# A nanobody against a cold shock domain

The target is a cold shock domain-containing protein from the Terrabacteria group, possibly one domain of a longer chain.

Target sequence: MAAAIDDGKITKIKGSDRQTGTVLWYSSARGFGFITSQSGPDVFVHRRAIVDGSILQEGQIVDYVEVAGQKGPQADEVRVRTP

Starting nanobody: QVQLQESGGGLVQAGGSLRLSCATSTHLSSLVDVAWFRQAPGKEREFVAVLFLYIDETDYANSVKNRFTISRDNAKNTVYLQMNSLKPEDTAVYYCAAARRGGPHLEPSTFDNWGQGTQVTVSS

A model of the two together, with the target as the first chain:
């Protein structure tokens, strides 16, 4: 999904539909991990997409916006649902 | 199921070089990590090098840094290990391993597909 200019700012075109998933694994040393999707392939998450300051841990429930990445689905605007 | 086949092992004198190949039965784009491990007689299997396919980065065991280089050829679905300045301590069976889902640590248990191994012997 390409970003678009909106009101003079660059924003994501994919809407505000948020998905829920479970952290499969995450490594702060490697700077990435994966979220188990409810209905599709595992979703890649890079540390830059985690917007609530969390260090993700296996088993945490997160919500996120799914975007298309070069290798498959990718999470953006990731937040832990129940801190 | 991903099948892995290593090749390129052999006998080489200390200071020499070898290039190992790991052919995969699937596109590399379907994998999270591809790594080389090695096992010397009487020792546990140890990490050598990894290619992190999602972020296109590499990492190495300290004992092989600046001597070994991991690389790939996507068109051939093959990962390589270039081994330079070989030492007798590098003598081992070298295994290619692939992770479809990965994990937070580079332990053998996070890799769900393994090759049969190729012997590298470095003579003094």
């Amino acid at each position: 999904m390409a970003a678009a200019i909106d009101d003079g700012k660059i924003t994501k075109i994919k809407g505000s539909d948020r998905q829920t998933g479970t952290v499969l694994w995450y490594s702060s040393a490697r700077g990435f991990g994966f979220i188990t999707s409810q209905s599709g392939p595992d979703v890649f998450v890079h540390r830059r997409a985690i917007v609530d300051g969390s260090i993700l841990q296996e088993g945490q429930i997160v919500d996120y916006v799914e975007v298309a990445g070069q290798k498959g689905p990718q999470a953006d605007e990731v937040r832990v649902r129940t801190p | 199921q991903v099948q892995l086949q290593e090749s390129g092992g052999g006998l080489v004198q200390a200071g020499g070089s070898l290039r190992l190949s790991c052919a995969t039965s699937t596109h590399l784009s379907s994998l999270v990590d591809v790594a080389w491990f090695r096992q010397a007689p009487g020792k546990e299997r140890e990490f050598v090098a990894v290619l992190f396919l999602y972020i296109d980065e590499t990492d190495y065991a300290n004992s092989v840094k600046n001597r070994f280089t991991i690389s790939r050829d996507n068109a051939k679905n093959t990962v390589y290990l270039q081994m330079n300045s070989l030492k007798p301590e590098d003598t081992a069976v070298y295994y290619c391993a692939a992770a479809r889902r990965g994990g937070p640590h580079l332990e053998p248990s996070t890799f769900d597909n393994w090759g049969q191994g190729t012997q590298v012997t470095v003579s003094s």

The site is a strand surface bearing the target's aromatic Trp25, Phe32, Phe34 and Phe44, with charged Arg30, Asp42 and Lys71 in adjoining loops. Numbering is sequential along each chain and follows no antibody scheme.

None of these binders was made or tested; all structures and binding effects are computed. Each design is compared with the reference, the best design so far. Substitutions are always in the nanobody, whose binding loops are CDR1, CDR2 and CDR3.

## Across the three loops

What happens with Asp33 to Trp in CDR1 and Gly102 to Pro in CDR3?

Prediction: The design is less likely to bind, by the model. Asp33 formed a salt bridge with target Arg30, and Gly102 a backbone hydrogen bond with target Trp25. The variant cannot be placed reliably, and either substitution could be responsible.

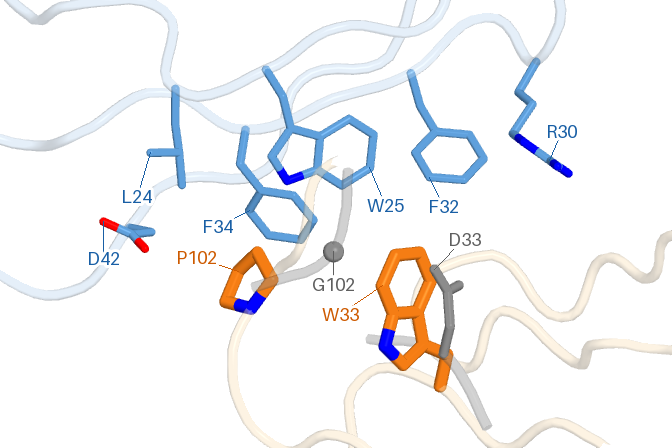
Asp33 to Trp and Gly102 to Pro near target Trp25 and Arg30, with old side chains gray, new ones orange and target residues blue. Throughout, dashed lines are the polar contacts of just the one model drawn; only those that persist from model to model count as bonds in the text.

How does Tyr54 to Trp in CDR2 fare?

Prediction: It is predicted to improve binding and becomes the reference. Tryptophan keeps tyrosine's contacts with target Phe34, Phe44 and Lys71 and adds Gly72. Its larger ring probably covers this aromatic patch more fully.

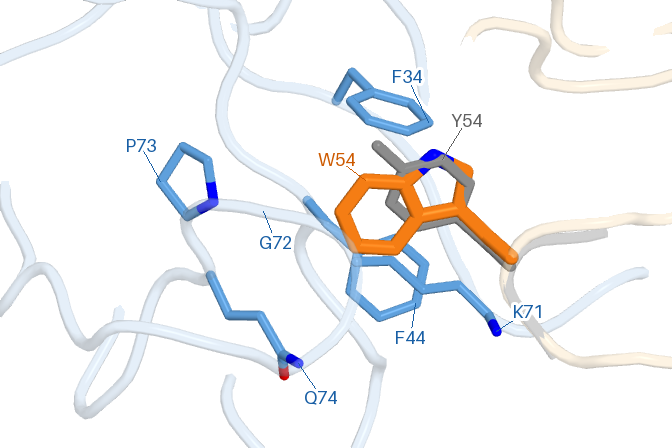
Tyr54 to Trp among target Phe34, Phe44, Lys71 and Gly72.

What about Leu53 to Pro, next door?

Prediction: Predicted affinity is lower. Leucine only grazed target Lys71, whereas proline makes a backbone hydrogen bond to it, so the contacts do not explain the loss.

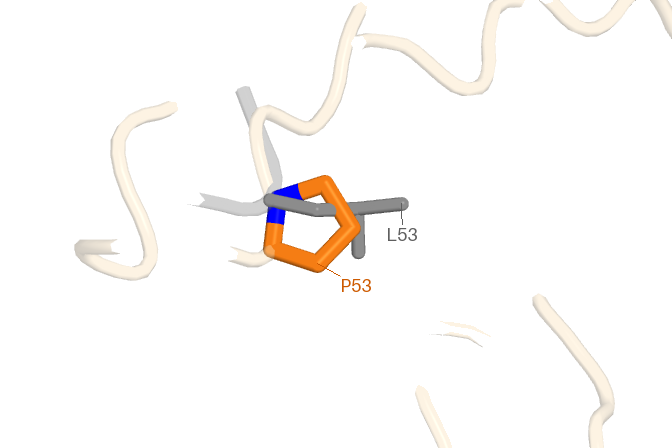
Leu53 to Pro, with no target residue near enough to draw.

What follows from Leu53 to Tyr with Gly103 to Asn in CDR3?

Prediction: The pair is predicted to destabilize the complex greatly. Tyr53 rests against target Lys71, but Asn103 holds no steady contact where glycine's backbone bonded to target Arg30. Their effects cannot be separated.

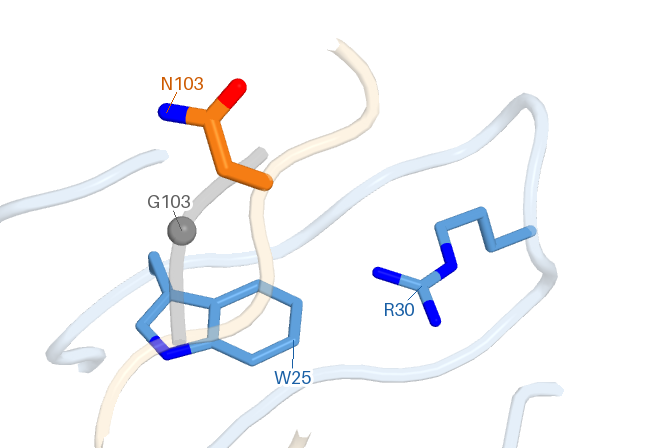
Gly103 to Asn near target Trp25 and Arg30.

How does CDR3 respond to Arg101 to Ser?

Prediction: The design is far less likely to bind, by the model, and its placement is uncertain. Arginine lay against target Leu24, bonded to Trp25 through its backbone and formed a salt bridge with Asp42. Serine has neither that reach nor that charge.

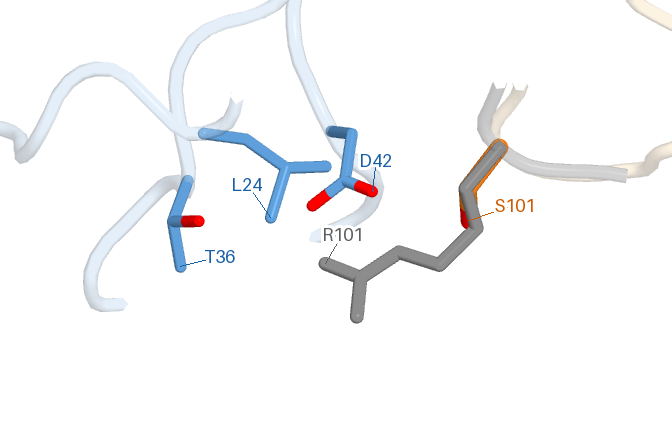
Arg101 to Ser near target Leu24, Thr36 and Asp42.

## CDR2 and its CDR3 neighbors

What does Phe52 to Asn in CDR2 do?

Prediction: It is predicted to impair binding. Phenylalanine lay against target Arg30; asparagine meets target Phe32 instead, while binder Leu53 gains a backbone bond to target Lys71. A ring may suit arginine's flat, charged end better than a small amide does.

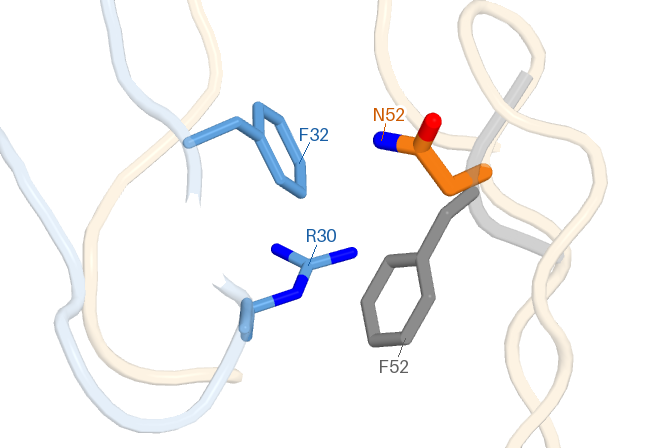
Phe52 to Asn beside target Arg30 and Phe32.

What if Trp54 to Ile accompanies Pro104 to His in CDR3?

Prediction: Predicted affinity is much lower, with no dependable arrangement of the complex. Trp54 covered the target's Phe34 and Phe44, and Pro104 sat against its Trp25. Losing either nonpolar ring could matter.

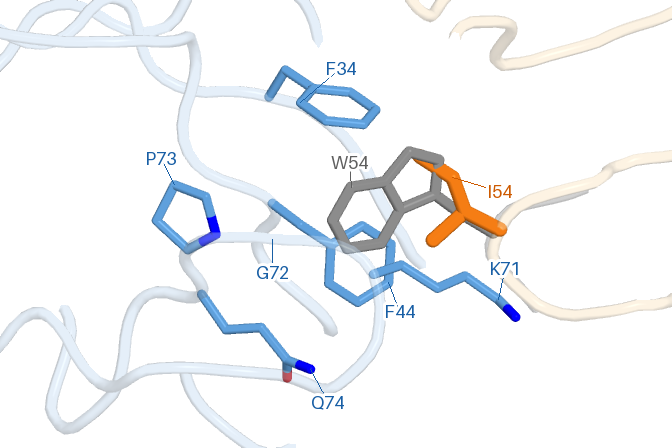
Trp54 to Ile, overlaid on the reference pose, near target Phe34, Phe44 and Lys71.

How do Phe52 to Trp and Gly102 to Phe fare together?

Prediction: They are predicted to impair binding severely. The original residues met target Arg30 and Trp25 respectively; the variant finds no trustworthy position. Added bulk at either place might be the cause.

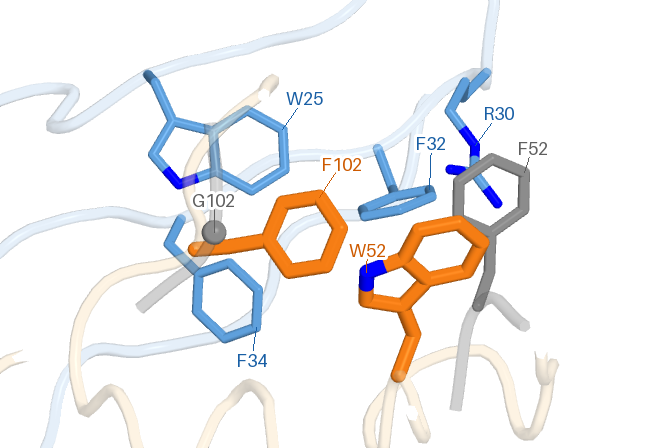
Phe52 to Trp and Gly102 to Phe near target Trp25, Arg30 and Phe32.

And Phe52 to His with Trp54 to Tyr?

Prediction: The model makes this design less likely to bind. His52 trades packing against target Arg30 for a hydrogen bond. Tyr54 bonds to target Lys71's backbone but loses Gly72. Undoing the earlier tryptophan gain may explain the decline, leaving histidine's part unclear.

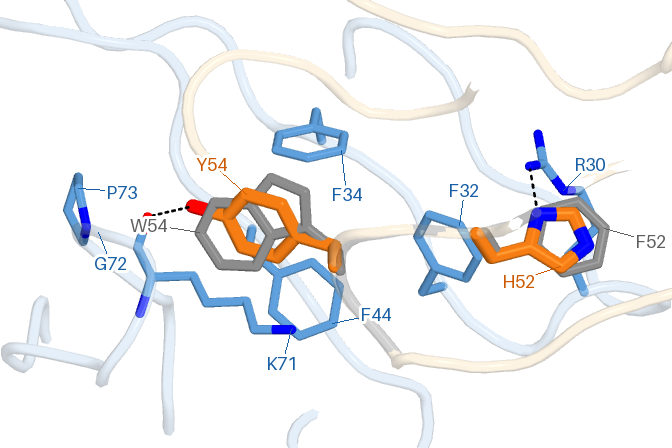
Phe52 to His and Trp54 to Tyr near target Arg30, Phe34, Phe44 and Lys71.

What does Gly102 to Leu do alone?

Prediction: It is predicted to destabilize the complex sharply, and the model cannot settle on a placement. Glycine's backbone bonded to target Trp25, an approach that may need its small size or unusual flexibility. Both earlier pairs replacing it also lost ground.

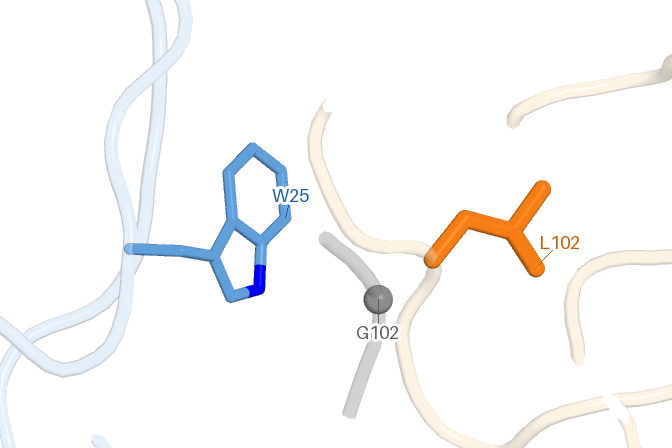
Gly102 to Leu beside target Trp25.

What comes of Arg101 to Met with Pro104 to Phe?

Prediction: The design is much less likely to bind, by the model, and has no reliable pose. Methionine is long but cannot form arginine's salt bridge with target Asp42. Phenylalanine also replaces the proline against target Trp25, so the cause is unresolved.

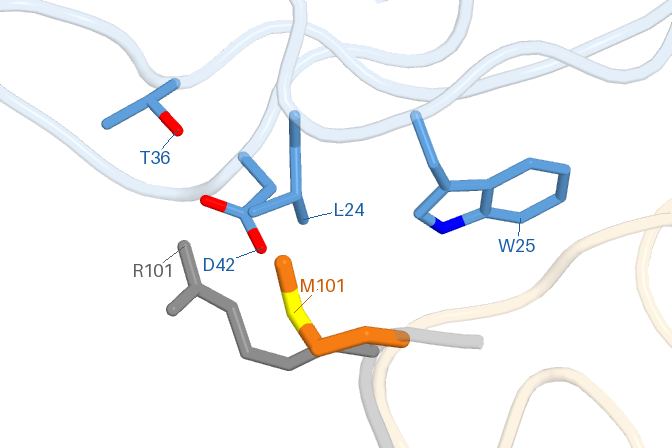
Arg101 to Met, overlaid on the reference pose, near target Leu24, Trp25 and Asp42.

## CDR1 and the surrounding loops

What is the effect of Asp33 to Asn in CDR1?

Prediction: Predicted affinity is higher, making this the reference. The salt bridge with target Arg30 disappears and asparagine has no lasting target contact, but binder Pro104 gains packing against target Ser27. The loops may settle differently; the contacts give no firm explanation.

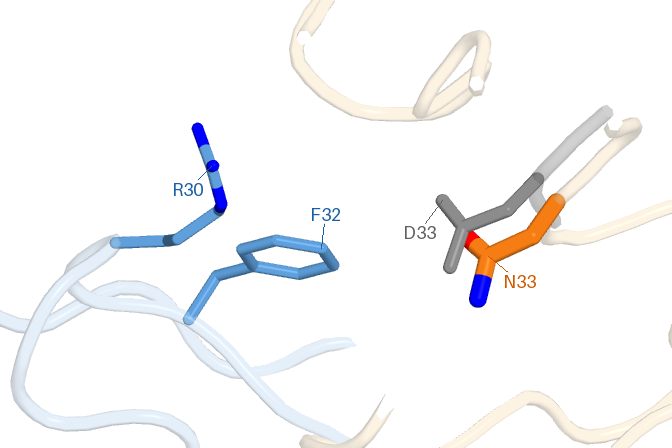
Asp33 to Asn near target Arg30 and Phe32.

How does Gly103 to Ser in CDR3 compare?

Prediction: Predicted affinity is essentially unchanged, so the reference stays. In this reference glycine only brushes target Trp25, and serine does likewise. A small side chain appears to fit.

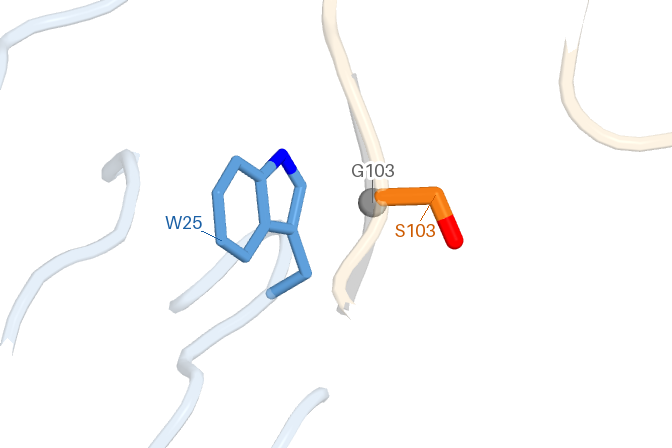
Gly103 to Ser beside target Trp25.

What happens when Val32 to Pro in CDR1 joins Leu53 to Pro?

Prediction: The pair is predicted to stabilize the complex and is carried forward. Pro32 keeps valine's contact with target Phe34, and Pro53 adds a backbone bond to target Lys71, although binder Gly102 loses its bond to target Trp25. Prolines restrict backbone motion and may help preshape the loops. Pro53 alone was unfavorable in an earlier reference, so context may matter, and neither earns separate credit.

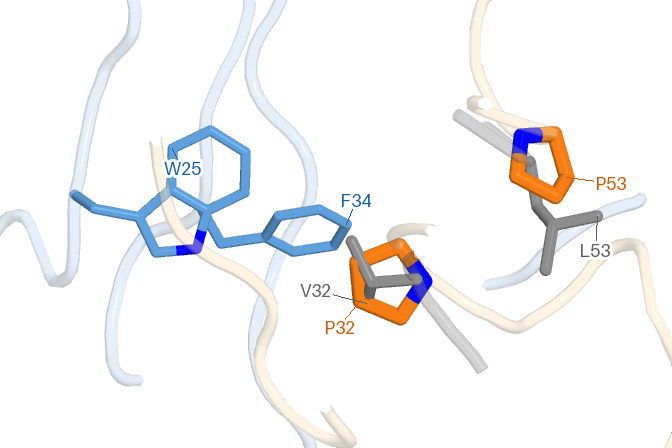
Val32 to Pro and Leu53 to Pro, with target Trp25 and Phe34.

What does Ser29 to Lys in CDR1 bring?

Prediction: The design is about as likely to bind, by the model, and is not kept. Serine hardly reached target Lys71; lysine lies against it, and binder Ser30 gains a bond to its backbone. Repulsion between the lysines may offset these gains.

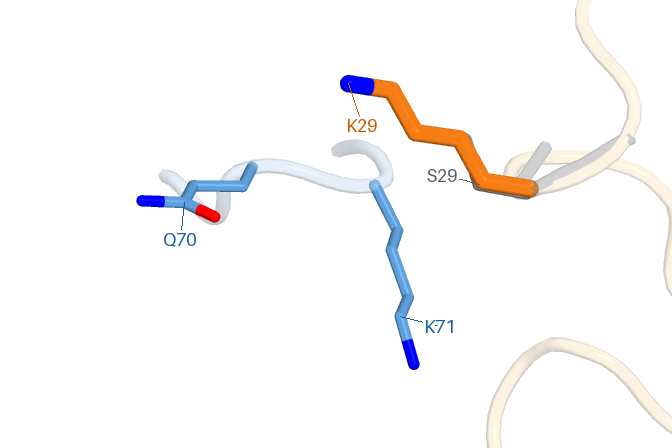
Ser29 to Lys beside target Gln70 and Lys71.

How do Gly103 to Glu and Leu106 to Phe fare in CDR3?

Prediction: Predicted affinity is far lower. Glu103 gains packing and a hydrogen bond with target Ser27, while position 106 still just skims target Arg30. Salt bridges appear elsewhere, but binder Pro32 shifts from target Phe34 to Trp25, and binder Pro53 and Arg101 lose their backbone bonds. The pair seems to displace the interface.

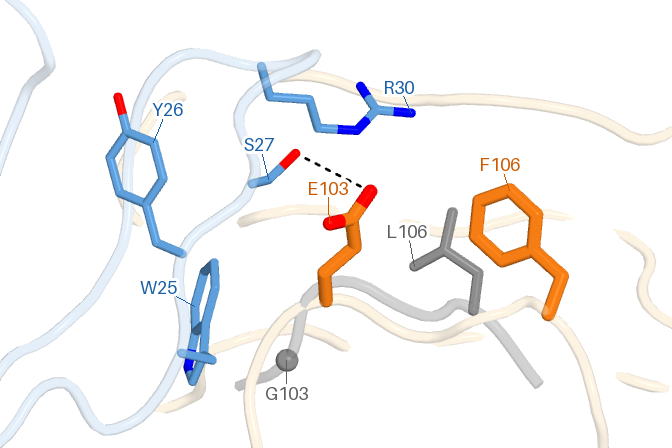
Gly103 to Glu and Leu106 to Phe near target Trp25, Ser27 and Arg30.

What about Ser29 to Trp with Asp59 to Val in CDR2?

Prediction: This is predicted to impair binding heavily, leaving the pose undetermined. Ser29 scarcely met target Lys71, whereas Asp59 packed against target Arg30 and formed a salt bridge with it. Valine cannot supply that charge, though tryptophan's bulk could also contribute.

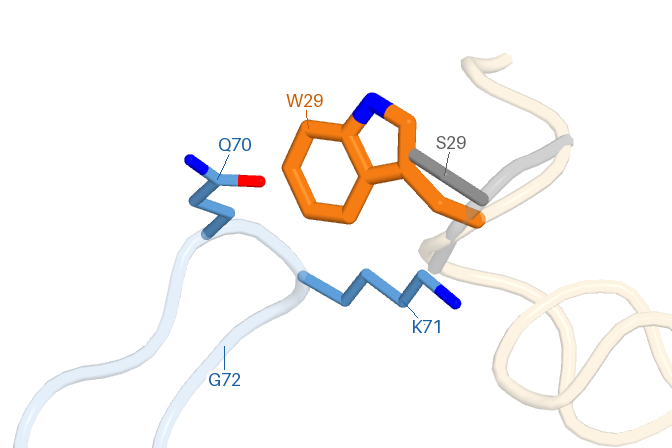
Ser29 to Trp, overlaid on the reference pose, near target Gln70, Lys71 and Gly72.

## CDR3 around target Trp25

What results from Arg101 to Thr?

Prediction: A large destabilization of the complex is predicted. Threonine only grazes target Leu24 and Trp25, giving up arginine's hydrogen bonds to Trp25 and Thr36 and its salt bridge with Asp42. New contacts elsewhere, including binder Arg100 against target Leu24, do not compensate. As with serine, length and charge are probably missed.

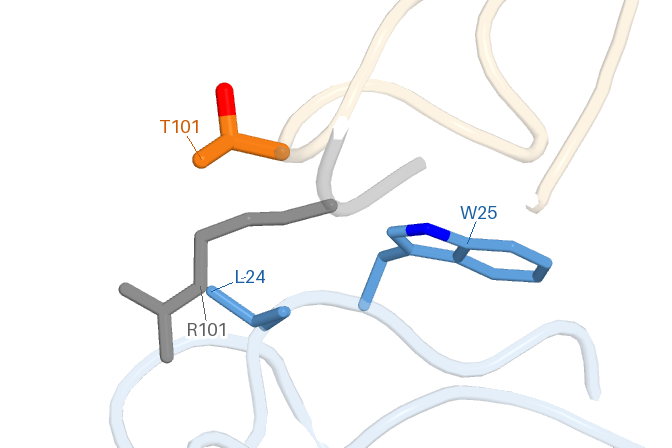
Arg101 to Thr near target Leu24 and Trp25, with the reference overlaid on the new pose.

What does Gly103 to Lys do?

Prediction: The design is far less likely to bind, by the model. Both residues only brush target Trp25. Binder Gly102 regains its bond to that tryptophan, while binder Pro104 loses target Ser27. These shifts hardly explain so large a drop, but a long side chain may disturb the loop.

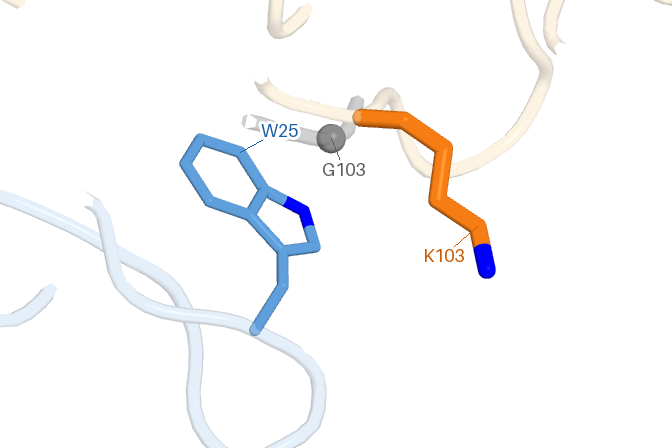
Gly103 to Lys beside target Trp25.

## What this target wants

The best design carries Val32 to Pro, Asp33 to Asn, Leu53 to Pro and Tyr54 to Trp. Its predicted affinity is far higher than the starting nanobody's, and its interface is modelled with confidence.

Final sequence: QVQLQESGGGLVQAGGSLRLSCATSTHLSSLPNVAWFRQAPGKEREFVAVLFPWIDETDYANSVKNRFTISRDNAKNTVYLQMNSLKPEDTAVYYCAAARRGGPHLEPSTFDNWGQGTQVTVSS

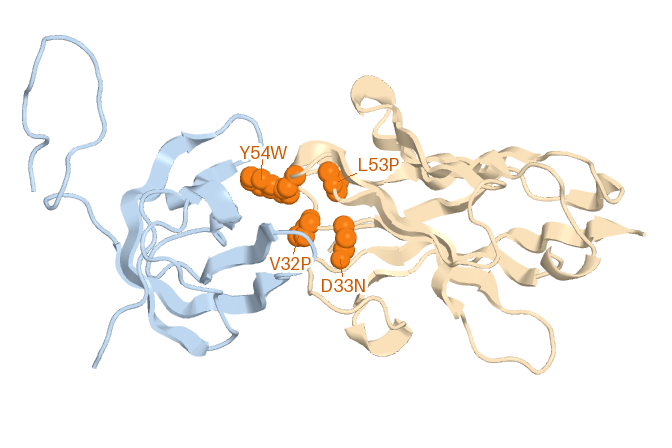
The final complex, with the target pale blue, the binder pale orange and side chains that differ from the start as orange spheres.

The predictions favor nonpolar cover for the target's aromatic face: binder Trp54 over Phe34 and Phe44, Ile55 against Phe32 and Phe44, and Pro104 against Trp25. They favor binder Pro32 and Pro53 as a pair, meeting target Phe34 and Lys71, and neutral asparagine over aspartate at binder position 33.

Around that face, they favor long, positive binder Arg101 reaching target Asp42, and aromatic binder Phe52 against target Arg30. Binder Asp59 and Asp56 complement target Arg30 and Lys71, though neither was varied alone. Framework Arg72 remains close to the like charge of target Lys71.

The predictions disfavor shortening binder Arg101, adding bulk at Gly102, or going beyond a small residue such as serine at position 103. They also caution against judging by added contacts, since several designs gain a hydrogen bond yet lose predicted affinity.